Tuning a nanobody against a PhoU-like protein

The target is a PhoU-like phosphate transport regulatory protein from Lactobacillales: MLRSQFEEDLEKLHNQFYAMGQEVLSQINRTVRAFVTHDRDLAKEVIEQDAEVNEYELKLEKKSFEIIALQQPVSQDLRTVLTVLKAVSDLERMGDHAVSIAEATIRMKGEERIPAVEEEIKKWDEMLKIS

The starting binder is a nanobody: QVQLQESGGGLVEAGGSLRLSCLGSGLTFSRFLMGWFRQAPGKEREFVASITSSGSRTNYADSVKGRFTISRDNAKNTVYLQMSSLKPEDTAVYYCAGVHIRTGAVWGQGTQVTVSS

Structure prediction before any mutation:
């Protein structure tokens, strides 16, 4: 019975991916709140939070490479690791959009509409089902 | 259809430098996460360095951080590993690998690096 180093590594990968997802979801929720309430301090926190998201991304990419090289998964197992890589890339892009909105919030000169931020929010809705 | 070919390996004295190249052929190289692995005699293959498809992020094994630099030139379909301050412990066959998020991994055949004391 070979269960296995691969299954253990995949569980660790999944746990780290879940943690990254929670961090990005936090960025999204906080950046929207900062924008609508004009909260510059919260927007700064969203930007600072991005360092943690970047660290998760680096760890997940490295771990995925190591799993593929050391354990040479095939078929469904390989597809599972590749799916994580794809999802990590998508999460990082969503985090970047959250940071862009936070940066715009810091630059706001009042309660004026900023069409560029509204466009980022629309792209976000398409990339990520809000829930 | 995708092939990787390493070059630039050889014999070098401890403390010396060497630059490895990995040339890709057969498809759009710029979509691949690329990296280097190595295998010393009697040891398992280990991660050395990786670089994202755009080149914006790099990762290194602790044992080489600060001494090795990975880079890429997507116009030339090439990934580089600049190795400096080489140690006898760096002696290994160095393999280039690429991962595409839709198709999986591709490996080169390896290039020998030997560091003499």
């Amino acid at each position: 019975m070979l269960r296995s180093q691969f299954e253990e590594d995949l569980e660790k990968l999944h746990n780290q991916f879940y943690a990254m997802g929670q961090e990005v979801l936090s960025q999204i929720n906080r950046t929207v709140r900062a924008f609508v309430t004009h909260d510059r301090d919260l927007a700064k926190e969203v930007i600072e939070q991005d360092a943690e998201v970047n660290e998760y991304e680096l760890k997940l990419e490295k771990k995925s490479f190591e799993i593929i090289a050391l354990q040479q998964p095939v078929s469904q197992d390989l597809r599972t690791v590749l799916t994580v890589l794809k999802a990590v890339s998508d999460l990082e892009r969503m985090g970047d959009h959250a940071v862009s909105i936070a940066e715009a919030t810091i630059r706001m000169k009042g309660e004026e509409r900023i069409p560029a931020v509204e466009e980022e929010i629309k792209k976000w809705d398409e990339m990520l089902k809000i829930s | 259809q995708v092939q990787l070919q390493e070059s630039g390996g050889g014999l070098v004295e401890a403390g010396g430098s060497l630059r490895l190249s990995c040339l890709g052929s057969g498809l759009t190289f710029s979509r691949f996460l690329m990296g280097w692995f190595r295998q010393a005699p009697g040891k398992e293959r280990e991660f050395v360095a990786s670089i994202t498809s755009s080149g914006s992020r790099t990762n290194y094994a602790d044992s080489v951080k600060g001494r090795f630099t990975i880079s890429r030139d997507n116009a030339k379909n090439t990934v580089y590993l600049q190795m400096s301050s080489l140690k006898p412990e760096d002696t290994a066959v160095y393999y280039c690998a690429g991962v595409h998020i839709r198709t999986g991994a591709v490996w080169g055949q390896g290039t020998q690096v030997t560091v003499s004391s």

The site is largely helical, with the target's hydrophobic Phe65, Ile68, Ala69 and Leu85 lying near its charged Glu57, Glu61 and Lys62. Numbering is sequential along each chain and follows no antibody scheme. All structures and binding outcomes here are computed, not measured. Each trial alters the template, the best design so far, and is compared with it.

Trial 1. Will N59S and G104R let the binder engage the target more strongly?

Prediction: No, far less strongly. In the template, Asn59 of CDR2 hydrogen-bonds to the backbone of target Leu58 and rests against Leu58 and Lys62, while Gly104 of CDR3 grazes target Leu78 and Leu82. The variant has no reliable pose. Serine may be too short, or arginine unwelcome beside the leucines.

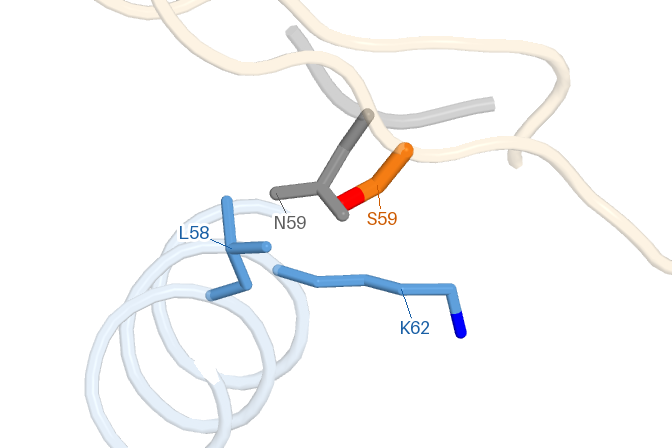
N59S beside target Leu58 and Lys62, with the old side chain gray, the new one orange and target residues blue. Here and below, any dashes link polar atoms that lie close in one sampled model; the text goes by what most predictions agree on, which may be fewer bonds.

Trial 2. A quick check on G35A with N59I: gain, loss, or wash?

Prediction: Loss. The binder cannot be placed with confidence. Isoleucine lacks asparagine's hydrogen-bonding amide, and alanine may crowd the spot where Gly35 of CDR1 skims target Phe65.

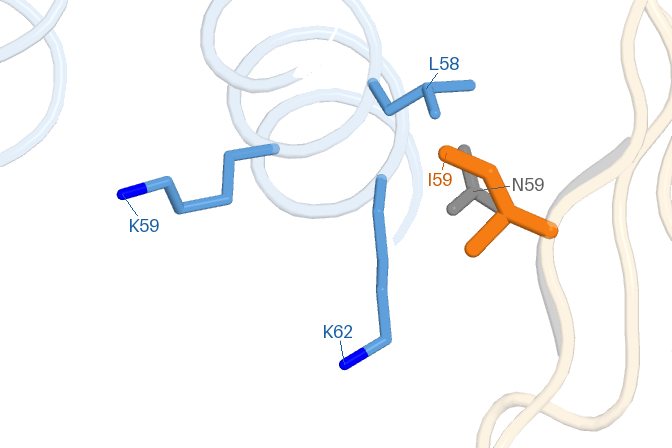
N59I, laid onto the template's pose, near target Leu58, Lys59 and Lys62.

Trial 3. Do N59Y and I101N leave the nanobody binding better or worse than the template?

Prediction: Worse. Tyr59 hydrogen-bonds to target Glu57 and lies against Leu58 and Glu61, giving up the backbone bond, while binder Arg57 stops packing against Glu57. In CDR3, Ile101 leans on target Leu85 and Lys86, but Asn101 only brushes Leu82. Losing that hydrophobic contact may account for the decline, though either change could contribute.

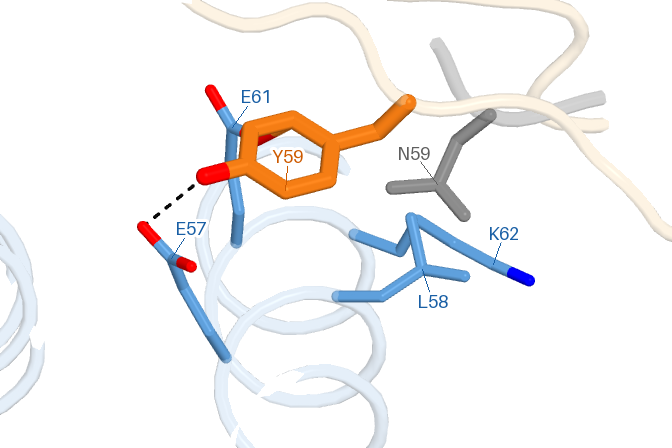
N59Y with target Glu57, Leu58, Glu61 and Lys62.

Trial 4. Do S50G and R57K favour binding or disfavour it?

Prediction: They disfavour it. In CDR2, Gly50 loses the contact Ser50 makes with target Phe65. Arg57 lies along target Leu58 and forms salt bridges with Glu57 and Glu61, whereas Lys57 pairs with Glu57 and Glu92 and hydrogen-bonds to Asn54. The new polar links apparently do not repay what is lost.

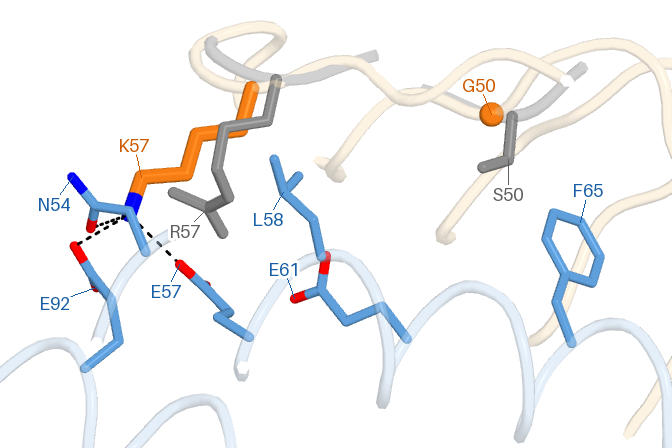
R57K and S50G with target Asn54, Glu57, Glu61, Phe65 and Glu92.

Trial 5. Will S50E, T52D, N59R and T103H strengthen the binder's hold?

Prediction: No, they weaken it. No dependable pose emerges. In the template, Thr52 just reaches target Glu61, and Thr103 has no steady partner. Acids at binder positions 50 and 52 may suit the target's Phe65 and Glu61 poorly, but the four changes cannot be separated.

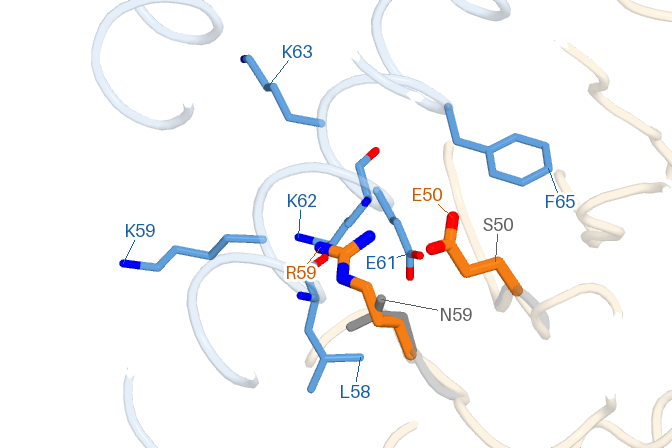
N59R and S50E, laid onto the template's pose, near target Leu58, Glu61, Lys62 and Phe65.

Trial 6. M34I with R57H: gain, loss, or wash?

Prediction: Wash, so the template stays. Position 34 in CDR1 grazes target Phe65 either way. His57 loses arginine's salt bridges and scarcely reaches target Glu57. The contacts do not explain why this costs so little.

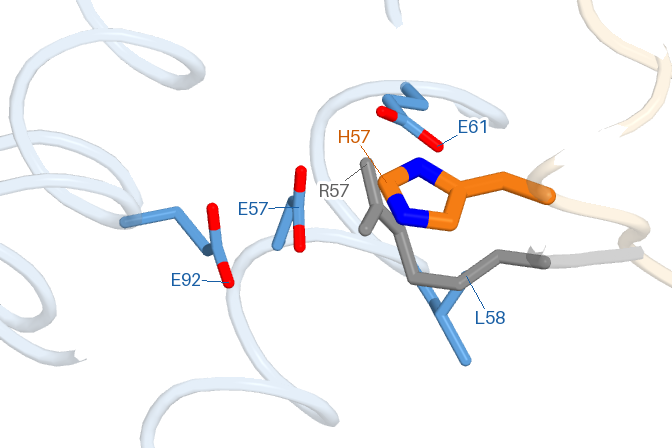
R57H with target Glu57, Leu58, Glu61 and Glu92.

Trial 7. Is binding better or worse with S50N and A105S?

Prediction: Better, and both changes enter the template. Asn50 keeps serine's contact with target Phe65. In CDR3, Ala105 only brushes target Ile68, but Ser105 settles against Ile68 and Ala69 and hydrogen-bonds to Gln72 in a target loop. Framework Phe37 also gains contact with target Glu66. The new hydroxyl is a plausible cause, although Asn50 may share the credit.

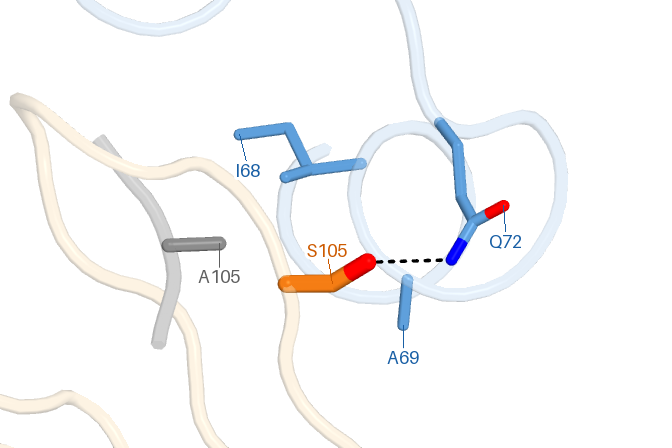
A105S with target Ile68, Ala69 and Gln72.

Trial 8. Do L33I, T52N, S54G and I101L favour binding or disfavour it?

Prediction: They favour it, and all four are kept. Ile33 in CDR1 retains leucine's contact with target Phe65 and adds Leu85, perhaps fitting that hydrophobic patch more closely. Binder positions 52 and 54 have no steady contact before or after. Ile101 rests on target Leu82 in this template, and Leu101 touches it only lightly.

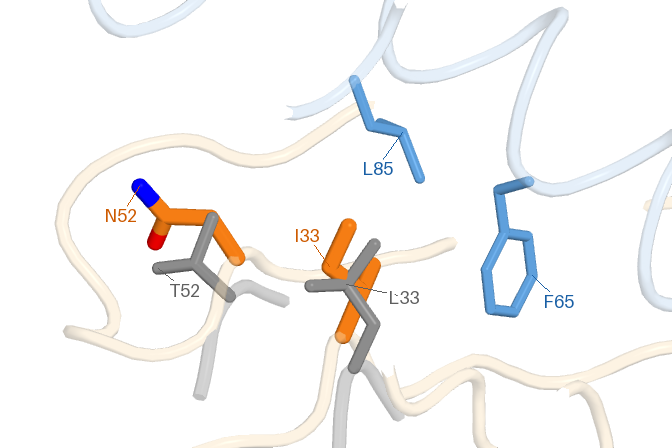
L33I and T52N with target Phe65 and Leu85.

Trial 9. Will S53G and N59Y let the binder engage the target more strongly?

Prediction: Yes, more strongly, and both are carried forward. Tyr59 keeps asparagine's packing against target Leu58 and Lys62 and adds Lys59, although framework Phe47 loses target Glu66. Binder position 53 makes no steady contact either way. An aromatic ring can lie along lysine's hydrocarbon stem, which may help here. In trial 3, with different companions, the same tyrosine sits differently.

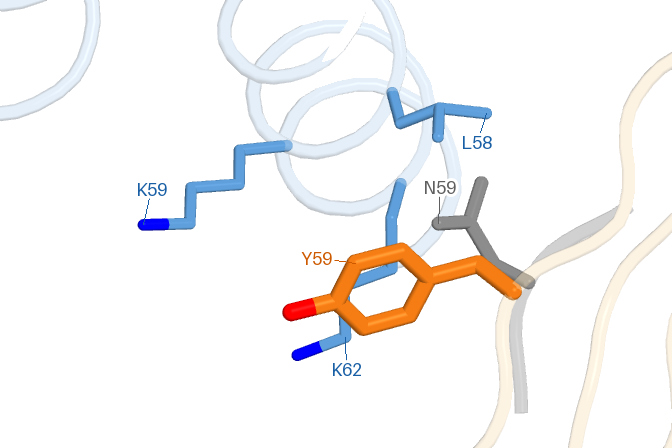
N59Y with target Leu58, Lys59 and Lys62.

Trial 10. A quick check on G35S with N50S: gain, loss, or wash?

Prediction: A large loss. The variant finds no trustworthy pose. Binder Gly35 and Asn50 both border target Phe65. Since earlier templates dock with Ser50, crowding at position 35 is the likelier cause.

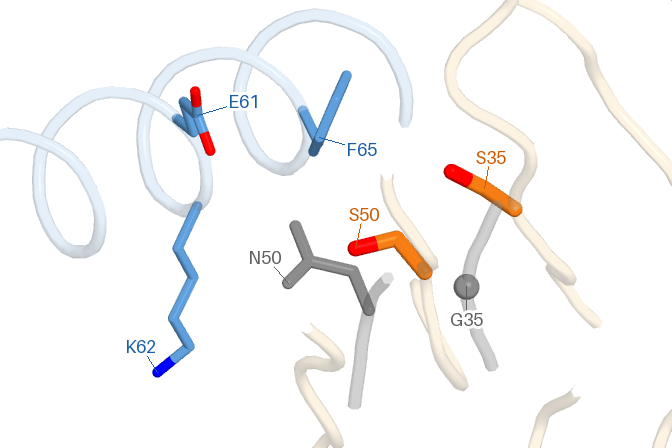
N50S and G35S with target Glu61, Lys62 and Phe65.

Trial 11. Do N50W and S105Q leave binding better or worse?

Prediction: Far worse. The binder's placement becomes uncertain. Tryptophan may be too bulky where Asn50 meets target Phe65, and glutamine too long to reproduce serine's fit against target Ile68 and Gln72.

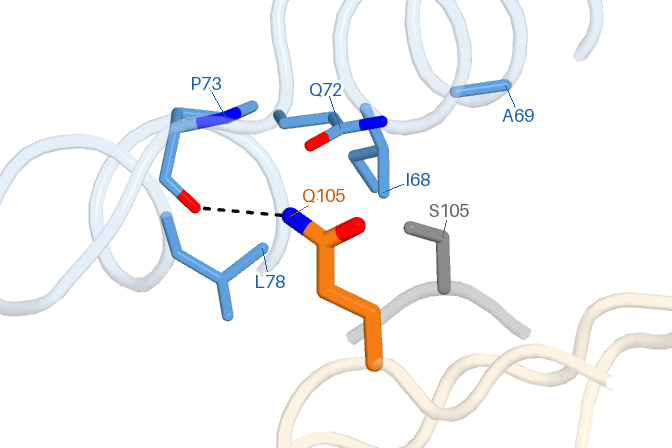
S105Q with target Ile68, Ala69, Gln72, Pro73 and Leu78.

Trial 12. Do G35A and V99T favour binding or disfavour it?

Prediction: They strongly disfavour it. No reliable pose is found. Val99 of CDR3 sits against target Phe65 and Ile68, so threonine would bring a hydroxyl into a hydrophobic contact. Ala35 may again crowd target Phe65.

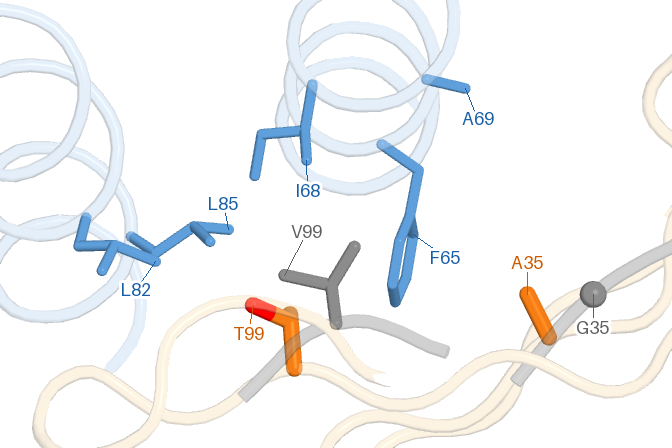
V99T and G35A with target Phe65, Ile68, Ala69, Leu82 and Leu85.

Trial 13. Will Y59N, V99I, L101T and S105A make the binder hold on more strongly?

Prediction: No, less strongly. Asn59 regains the bond to target Leu58's backbone but loses Lys59. Thr101 gives up the contact Leu101 now makes with target Leu85, and Ala105 cannot bond to target Gln72. Ile99 adds target Ala69, apparently too little to compensate. In the framework, Phe47 takes over target Glu66 from Phe37, and Trp107 loses target Leu70.

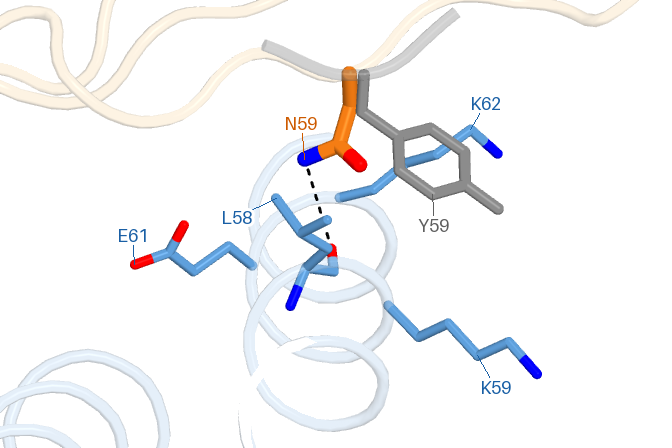
Y59N with target Leu58, Lys59, Glu61 and Lys62.

Trial 14. I33R, N50S, Y59N and S105A together: gain, loss, or wash?

Prediction: A large loss. Arg33 and Ser50 still meet target Phe65, but Arg33 drops Leu85 and forms a salt bridge with Glu61, while binder Arg57 loses its own bridge to that residue. Asn59 trades both target lysines for the backbone bond, and Ala105 loses target Gln72. The new charge pair seems a poor exchange for these contacts.

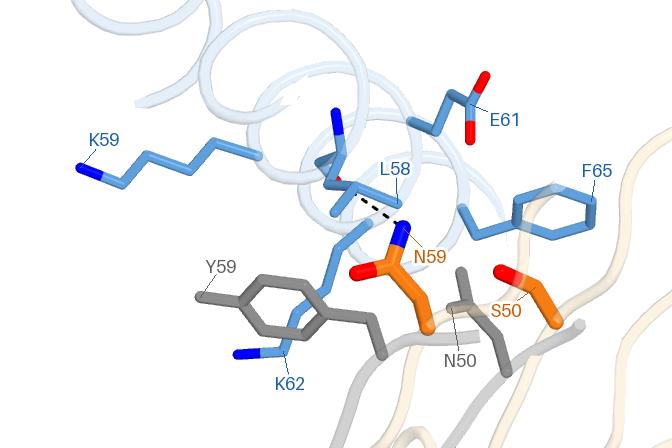
Y59N and N50S with target Leu58, Lys59, Glu61, Lys62 and Phe65.

Trial 15. Is binding better or worse with G35Y and S105G?

Prediction: Far worse. The variant cannot be placed reliably. Tyrosine probably has no room beside target Phe65, and Gly105 lacks the hydroxyl that bonds to target Gln72.

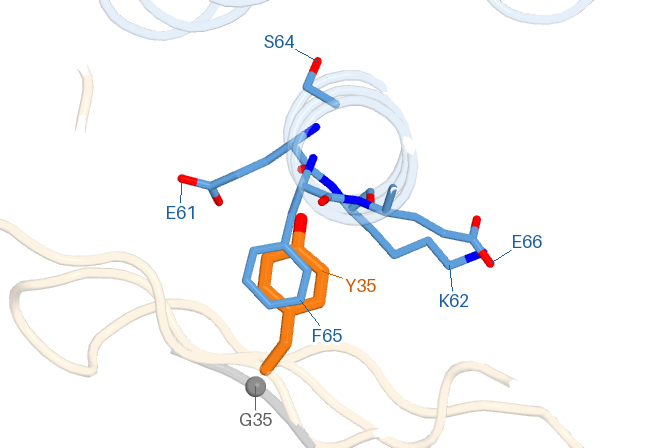
G35Y, laid onto the template's pose, near target Glu61, Lys62, Ser64, Phe65 and Glu66.

The best design comes from trial 9 and is predicted to bind far better than the start, with a confidently modelled interface. It carries L33I, S50N, T52N, S53G, S54G, N59Y, I101L and A105S: QVQLQESGGGLVEAGGSLRLSCLGSGLTFSRFIMGWFRQAPGKEREFVANINGGGSRTYYADSVKGRFTISRDNAKNTVYLQMSSLKPEDTAVYYCAGVHLRTGSVWGQGTQVTVSS

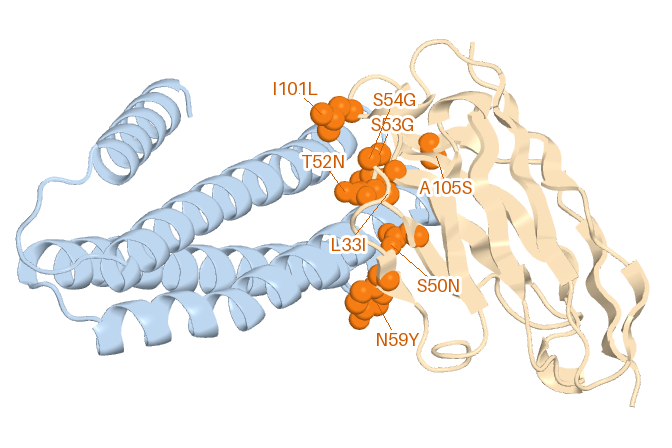
The final complex, with the target pale blue, the binder pale orange and side chains that differ from the start as orange spheres.

The predictions favour a close, mostly hydrophobic fit around target Phe65, supplied by binder Ile33, Phe37, Phe47, Val99 and a compact Asn50. Binder Ile33 and Leu101 cover target Leu85, while framework Trp107 holds target Ala69 and Leu70. Around this core, they favour tyrosine at binder position 59 against target Leu58, Lys59 and Lys62, and a small hydrogen-bonding serine at 105 for target Gln72. Binder Arg57 pairs with target Glu57 and Glu61, though those salt bridges appear dispensable.

The predictions argue against any side chain at binder position 35, bulk or charge at 50, arginine at 33, and polar residues at 99 or 101. Because every trial combines changes, these preferences remain inferences about the individual positions.